Edits to a minibinder against a Lentilactobacillus GatB/YqeY domain-containing protein

The binder covered a mostly helical surface near the N-terminus of the target sequence, which came from a GatB/YqeY domain-containing protein of Lentilactobacillus. At one end of this surface, a leucine and a methionine formed a hydrophobic patch bordered by lysines and an arginine. The other end was largely polar, with an exposed valine. All structures and outcomes were computational: each verdict came from scoring a predicted interface, with no laboratory measurement.

Target sequence: MSINEQLNSDLKASMKAKDKIKLGVIRGLKSQITNAKVDNNNEDLTDEQVGQIVLKEIKQIKESIAEFKKGNRDDLVADQEEKLKLTEVYAPAQMSEEEVSKVVSETISEVGAESMADFGKVMGAIMPKVKGQADGSVINKLVKEHLQS

Starting binder, 85 residues: DDEREFFRLVLQIYDFFNELVFLIEIIAEDGGNEEYFEELEEVLEEFRRYLRRLQRFLERRGYSLEVIFEEEGERIGLYLIIRRQ

Predicted complex (target, then binder):
């Protein structure tokens, strides 16, 4: 089942259950998908593209949580944590750090990278392979660790 | 630009229509109540608001909008007819 199909099914279920928080989350994601579809020549997005939208929303919610914690707004943190949990249901599967490290090692070998001078070459080769299944900061960290060791 | 705004309005109208259909189905299956009717009224207001935005967008450009609801067996279709004035 695609993420879009799950969002539609859960939209109707959330209306029936009168779950206003979950309904709000689903409506927000669908609105972002609609905007992205316009930018995609009004063609349906792939499930990978929809997954990237969900991951972006998750990142933004996490940033909001960090800001509210700095402002001592525990009430707003609790609200955002609930929103985060509901949004994560739609996130694509993420690679473990061990899985990412293996792909990094293989990619470094494939492109013949030897040092940080090759960082951009490695990043260019690895990004298509992980298809948004790994956090960019984790990838950056692991590539640097492999090239500096 | 005008093409992106047009499609954004059309796609949003169909998103609201999909929600209206879901609510109508829920009411038909489970029976109506105050909460379902309040939600239906809210979604219908947004749907009408976006239809008016599309109508004004088109009229400024020499086009008219006709909105048709048509029952197709067990479902309802929405058709947006755009004509040059």
């Amino acid at each position: 089942m695609s993420i879009n199909e799950q969002l539609n099914s859960d939209l109707k279920a959330s209306m029936k259950a009168k779950d206003k928080i979950k309904l709000g989350v689903i409506r927000g994601l669908k609105s972002q998908i609609t905007n992205a579809k316009v930018d995609n020549n009004n063609e349906d997005l792939t499930d990978e593209q929809v997954g990237q939208i969900v991951l972006k929303e998750i990142k933004q919610i996490k940033e909001s949580i960090a800001e509210f914690k700095k402002g001592n707004r525990d009430d707003l943190v609790a609200d955002q944590e609930e929103k985060l949990k509901l949004t994560e249901v739609y996130a694509p599967a993420q690679m473990s750090e061990e899985e990412v490290s293996k792909v990094v090692s293989e990619t470094i070998s494939e492109v013949g990278a030897e040092s940080m001078a090759d960082f951009g070459k490695v990043m260019g080769a690895i990004m298509p392979k992980v298809k948004g299944q790994a956090d960019g900061s984790v990838i950056n960290k692991l590539v640097k660790e492999h090239l500096q060791s | 630009d005008d093409e992106r705004e047009f499609f954004r309005l059309v796609l949003q109208i169909y998103d609201f229509f999909n929600e209206l259909v879901f609510l109508i189905e829920i009411i038909a299956e489970d029976g109506g109540n105050e909460e379902y009717f309040e939600e239906l009224e809210e979604v219908l207001e947004e749907f009408r608001r976006y239809l008016r935005r599309l109508q004004r967008f088109l009229e400024r450009r020499g086009y008219s909008l006709e909105v048709i609801f048509e029952e197709e067996g067990e479902r309802i279709g929405l058709y947006l007819i755009i004509r040059r004035q």

The binder's first helix lay along this surface, from target Val38 and Asn42 to target Lys12, Met15 and Lys16. Its second helix reached target Lys16, Lys18 and Arg27. In each round, a script edited the incumbent, meaning the best design so far, and the variant was compared with it.

Round 1 combined R4I and D30E, at opposite ends of the first helix. Binder Arg4 had rested against target Val38, and binder Asp30 had formed a salt bridge with target Lys16. The modelled interaction became much weaker, and the binder could not be placed reliably. Losing the arginine or lengthening the acid could have been responsible, but the two were not separated.

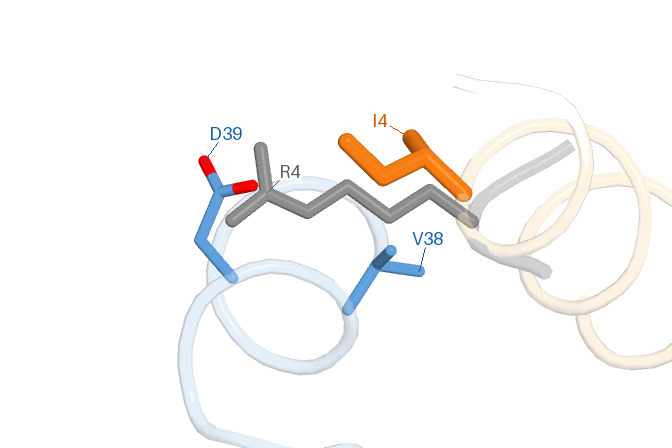
R4I near target Val38 and Asp39, with the variant laid onto the earlier pose, the old side chain gray, the new one orange and target residues blue. Here and below, any dashes link polar atoms that lie close in one sampled model; the description keeps to bonds found in a majority of the models.

Round 2 paired L11M with E19S, also in the first helix. Binder Leu11 had touched target Thr34 and Lys37, while binder Glu19 had lain against target Leu11 and Met15 and formed a salt bridge with target Arg27. The variant came out far behind in the prediction. It had no dependable binding mode, plausibly because serine lacks the charge and reach of glutamate, although the methionine may have contributed.

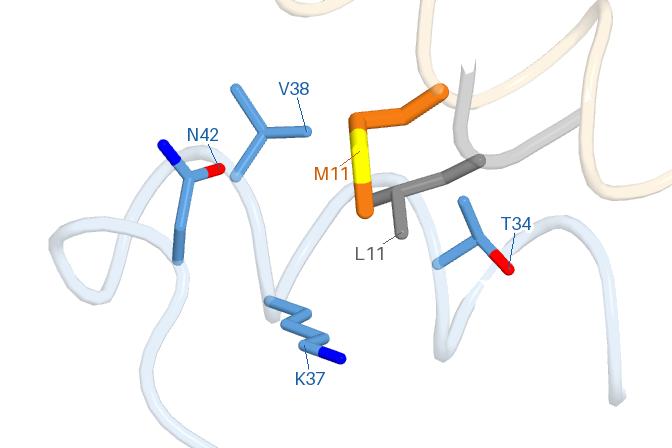
L11M beside target Thr34, Lys37, Val38 and Asn42.

Round 3 tested Y36K in the second helix, where binder Tyr36 had leaned on target Lys16 and Lys18 and hydrogen-bonded to the backbone of the former. The edit was computed to be unfavorable. The new lysine made no persistent contact with the target, probably because a flexible cation was a poor substitute for a ring lying against other lysines.

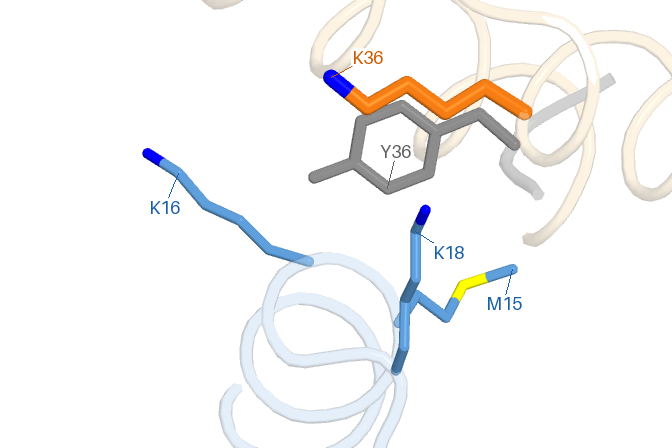
Y36K with target Met15, Lys16 and Lys18.

In round 4, E19Y and E39F put aromatic rings in place of binder Glu19 and Glu39, which had reached from separate helices to pair with target Arg27. Together they were predicted to be strongly deleterious. No trustworthy pose emerged, and the likely cause was that the target arginine had lost both acidic partners.

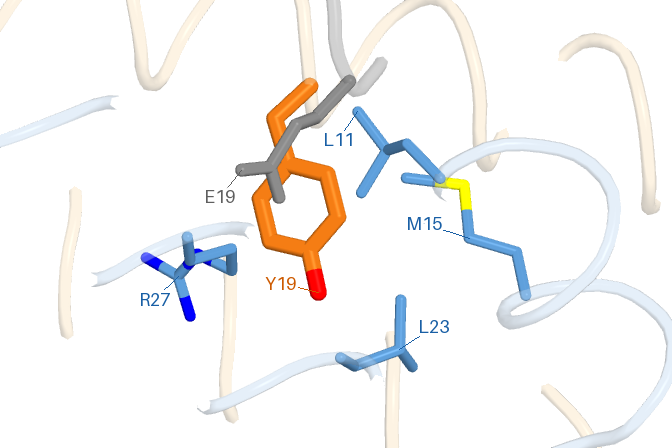
E19Y among target Leu11, Met15, Leu23 and Arg27.

Round 5 introduced L11I and I26A. Binder Leu11 had contacted target Thr34 and Lys37, and binder Ile26, late in the first helix, had nestled among target Lys12, Met15 and Lys16. The variant was far inferior by the score, and its position on the target was uncertain. Alanine would remove much of that hydrophobic contact, though the β-branched isoleucine at position 11 may also have fitted poorly.

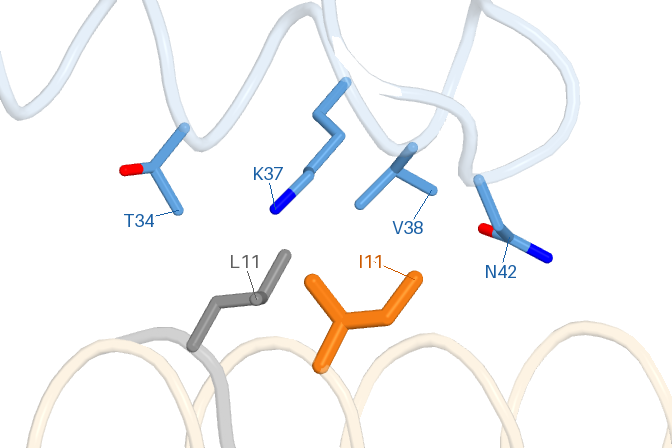
L11I near target Thr34, Lys37, Val38 and Asn42.

Round 6 made R4Q, at the binder residue touching target Val38, and E19R, at the glutamate lying between target Arg27 and the hydrophobic patch. The pair was computed to be highly unfavorable. The complex was too uncertain for contacts to be read, but replacing a salt bridge with facing arginines would be expected to cause repulsion.

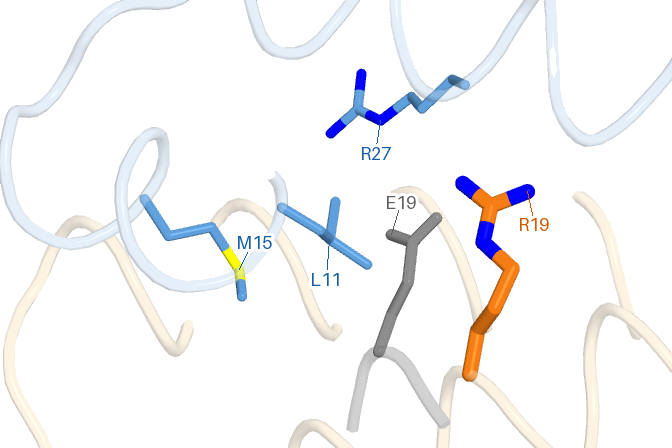
E19R with target Leu11, Met15 and Arg27.

Round 7, still working from the starting design, combined L11F and L23I. Binder Leu11 had sat against target Thr34 and Lys37, and binder Leu23 against target Met15. The modelled interaction got stronger, and both edits were carried forward. Binder Phe11 kept the leucine's contacts and extended to target Val38 and Asn42, whereas binder Ile23 only grazed the methionine. The ring's wider coverage was the likelier source of the gain, although neither edit was tested alone.

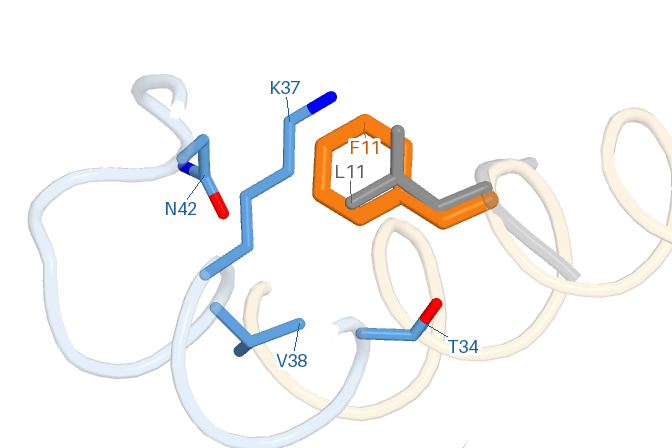
L11F against target Thr34, Lys37, Val38 and Asn42.

Round 8 applied F16Y to a first-helix residue that had made no regular contact with the target. The variant came out ahead in the prediction and became the incumbent. Binder Tyr16 did not engage the target consistently either, so the contacts did not explain why the added hydroxyl helped.

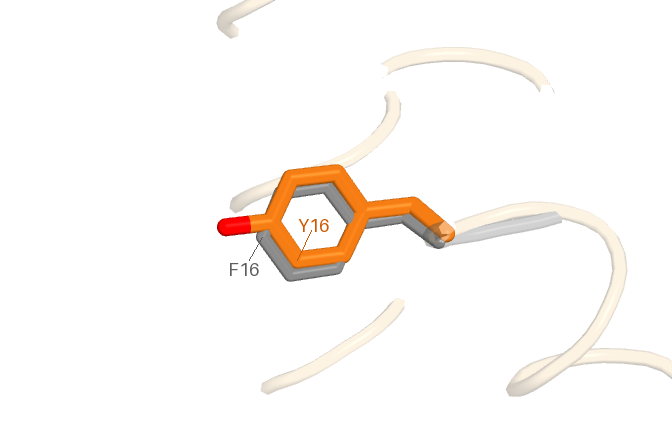
F16Y, with no target residue close enough to be drawn.

Round 9 brought Y36R and R48L into the second helix. Binder Tyr36 had engaged target Lys16 and Lys18, while binder Arg48 had lacked a steady partner on the target. The result was inferior by the score. Binder Arg36 still lay along both lysines and hydrogen-bonded to the backbone of target Met15 and Lys16, but its charge sat close to target Lys18. Despite some new contacts elsewhere, the salt bridges of binder Asp30 and Glu39 disappeared. Repulsion would fit round 3 as well, though R48L could not be excluded.

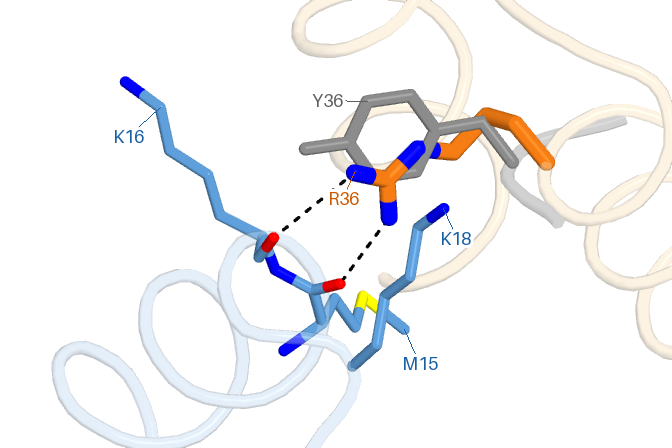
Y36R beside target Met15, Lys16 and Lys18.

Round 10 tested Y79R in the binder's second strand, where the tyrosine had made no lasting target contact. The edit was predicted to be about neutral and was not retained. The arginine likewise stayed out of the interface. Elsewhere, binder Asn18 gained a hydrogen bond to target Asn8 and binder Arg75 approached the like-charged target Lys12, changes that may have been minor or offsetting.

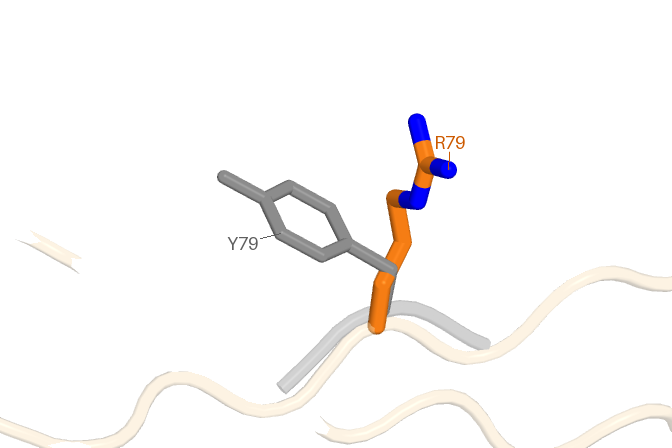
Y79R, with no target residue within drawing distance.

Round 11 applied E19R alone to the binder glutamate that touched target Leu11 and Met15 and paired with target Arg27. The modelled interaction grew far weaker, leaving no credible pose. This single charge reversal was therefore enough to disrupt the predicted complex, which suggested that the target arginine called for an acid opposite it.

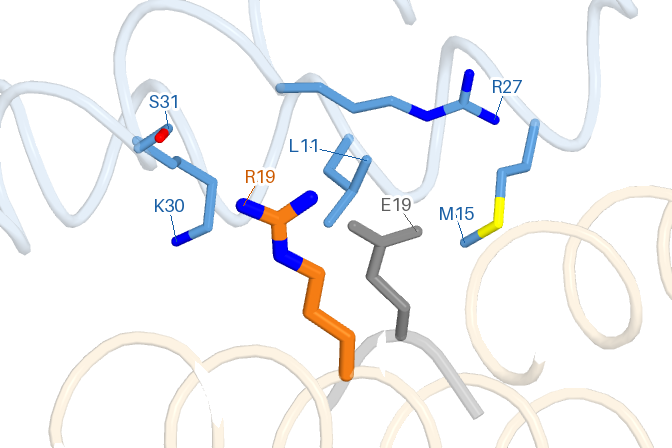
E19R amid target Leu11, Met15, Arg27, Lys30 and Ser31.

In round 12, I26V removed one carbon from the binder side chain set among target Lys12, Met15 and Lys16. The variant fell far behind in the prediction. Binder Val26 reached only target Lys12. Although some contacts formed elsewhere, binder Glu25 lost its salt bridge to that lysine, and binder Arg8 lost the hydrogen bond to target Asn35 that it made in the incumbent. The full bulk of isoleucine seemed to help seat the helix, consistent with the alanine variant of round 5.

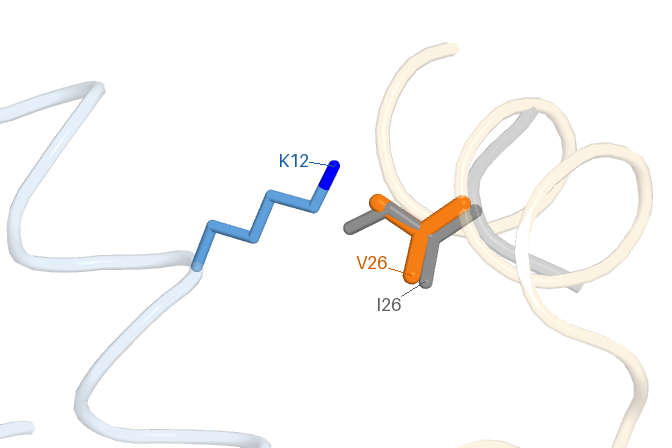
I26V and target Lys12, with the old binder laid onto the new pose.

Round 13 combined R8I and D15Y in the first helix, where binder Arg8 and Asp15 had hydrogen-bonded to target Asn35 and Thr34, respectively. These edits were computed to be very unfavorable. Binder Ile8 rested on target Val38 and binder Tyr15 on target Lys30 and Ser31, while binder Glu19 lost touch with the hydrophobic patch. Neither the new packing nor fresh hydrogen bonds from binder Gln12 appeared to make up for the original polar contacts.

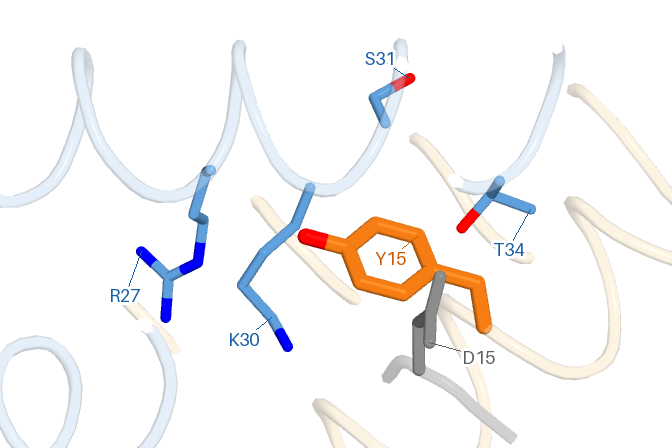
D15Y near target Arg27, Lys30, Ser31 and Thr34.

Round 14 introduced R4E and R8K. In the incumbent, binder Arg4 had touched target Val38 and formed a salt bridge with target Asp39, and binder Arg8 had bonded to target Asn35. The modelled interaction weakened. Both new side chains contacted the target valine, but binder Glu4 faced the aspartate with a like charge and binder Lys8 did not keep the hydrogen bond. Either change could have accounted for the decline.

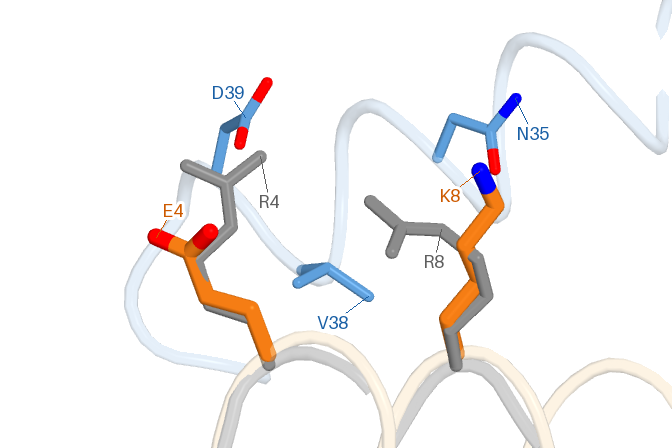
R4E and R8K with target Asn35, Val38 and Asp39.

Round 15 tested E25K at a first-helix glutamate that had formed a salt bridge with target Lys12. It was predicted to be strongly deleterious. Binder Lys25 found no stable partner on the target, and despite gains elsewhere, binder Ile26 lost target Met15 and binder Tyr36 lost its backbone hydrogen bond. Reversing the charge probably disturbed the seating of this whole end of the interface.

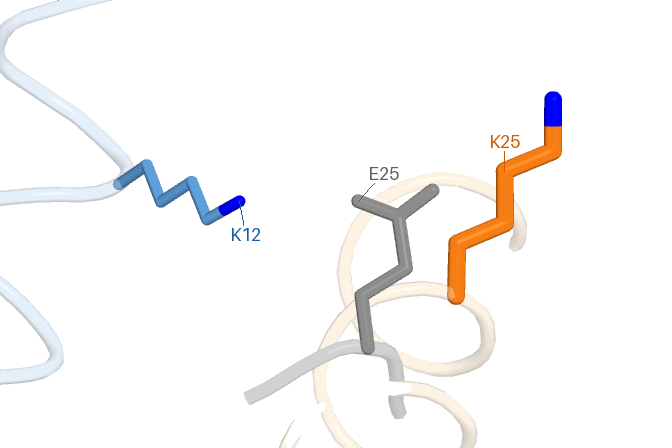
E25K opposite target Lys12.

Round 16 paired D15E with E19R, changing the binder's hydrogen-bond partner for target Thr34 and one of its salt-bridge partners for target Arg27. By the score, the variant was far inferior, and it could not be positioned with confidence. Because E19R had done the same alone, little could be learned about D15E.

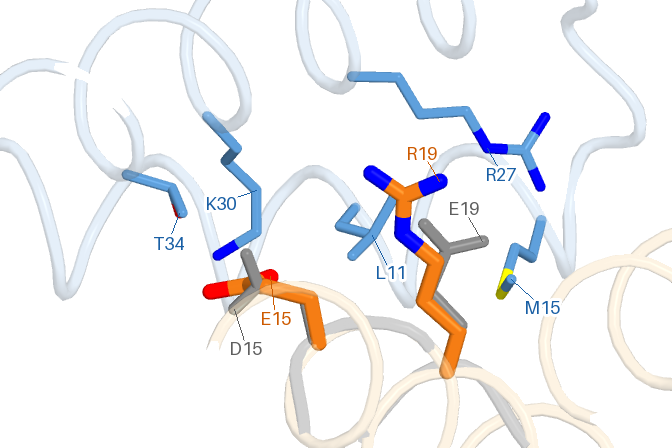
E19R and D15E laid onto the earlier pose, with target Leu11, Met15, Arg27, Lys30 and Thr34.

Round 17 made the adjacent second-helix edits E35I and Y36E. Binder Glu35 had formed a salt bridge with target Lys18, and binder Tyr36 had lain against target Lys16 and Lys18. The variant came out behind in the prediction. Binder Ile35 touched target Lys18 and Lys20, and binder Glu36 touched only target Met15. Loss of the salt bridge and of the tyrosine's backbone hydrogen bond probably contributed, and the relocated acid paired with none of the nearby lysines.

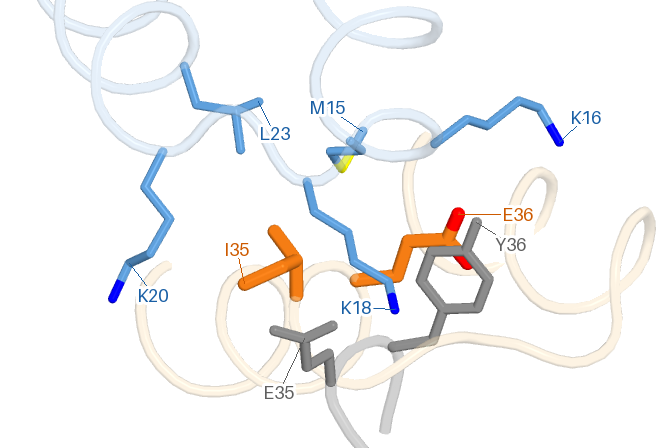
E35I and Y36E among target Met15, Lys16, Lys18, Lys20 and Leu23.

Round 18 combined Q12F in the first helix with V43I in the second. Binder Gln12 had only brushed target Thr34, as binder Val43 had target Arg27. The pair was predicted to be beneficial and was carried forward. Binder Phe12 spread across target Ser31, Thr34 and Asn35, binder Arg8 gained contact with target Val38, and binder Ile43 made only glancing contact with target Met15 and Arg27. The ring plausibly filled an underused space, since even polar residues offer carbon surfaces for packing, but its effect was not isolated.

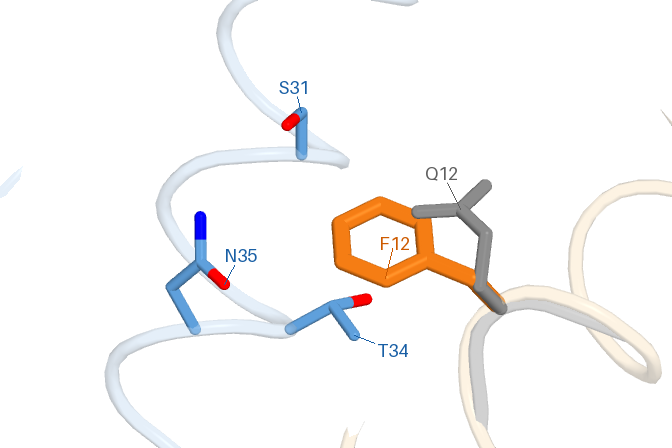
Q12F against target Ser31, Thr34 and Asn35.

Round 19 applied D15Q to the binder aspartate that had hydrogen-bonded to target Thr34. The modelled interaction was essentially unchanged, so the incumbent stayed. Binder Gln15 preserved that bond, added one to target Ser31 and touched target Lys30, while binder Glu39 gained a salt bridge to target Lys20. Hydrogen bonding thus seemed to matter more than charge at position 15, and the extra contacts brought no evident advantage.

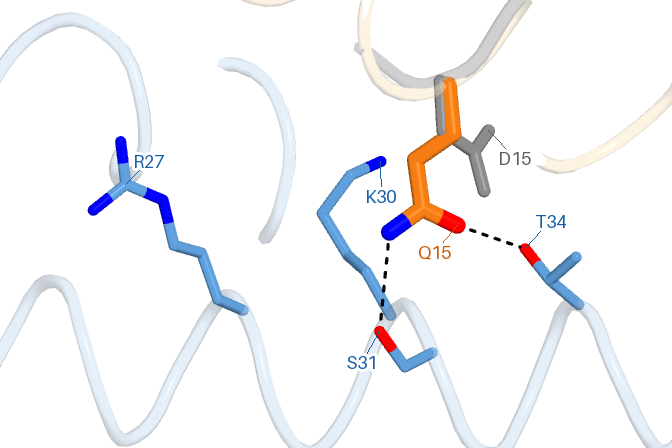
D15Q beside target Arg27, Lys30, Ser31 and Thr34.

The best design overall was that of round 18, which carried L11F, Q12F, F16Y, L23I and V43I. Its interface was confidently predicted, and it was far superior to the starting design by the score.

Final binder sequence: DDEREFFRLVFFIYDYFNELVFIIEIIAEDGGNEEYFEELEEILEEFRRYLRRLQRFLERRGYSLEVIFEEEGERIGLYLIIRRQ

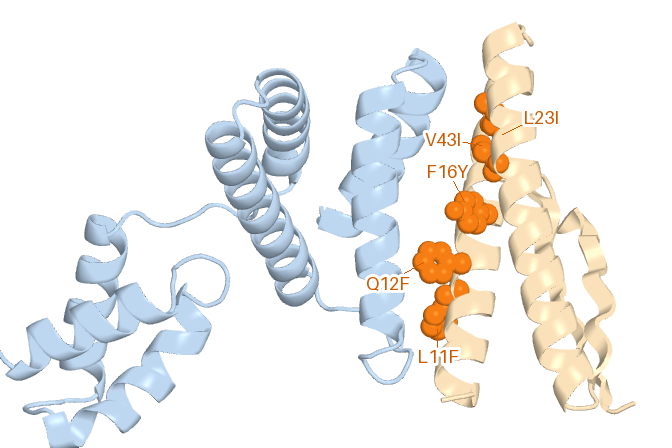
The whole final complex, with the target pale blue, the binder pale orange and side chains that differ from the start as orange spheres.

At the target's polar end, the predictions favored aromatic rings at binder positions 11 and 12, together covering the stretch from target Ser31 to Asn42, although each arrived with a second edit. They also favored keeping binder Arg4 opposite target Asp39 and binder Arg8 opposite target Asn35, again on the evidence of paired edits. Binder position 15 accepted aspartate or glutamine as a hydrogen-bond partner for target Thr34. Tyrosine was preferred to phenylalanine at binder position 16, for reasons the contacts did not reveal.

At the basic end, the predictions favored hydrophobic bulk ringed by acids. Binder Ile26 covered target Met15 alongside binder Phe22, which was never edited, and binder Tyr36 supplied both a ring against target Lys16 and Lys18 and a hydroxyl for the target backbone. The best-supported acids were binder Glu19, facing target Arg27, and binder Glu25, facing target Lys12. Binder Asp30, Glu35 and Glu39 completed the ring but were changed only alongside other edits. The predictions argued against positive charge at binder positions 19, 25 and 36, against shortening binder Ile26, and against trading established salt bridges or hydrogen bonds for hydrophobic contact alone.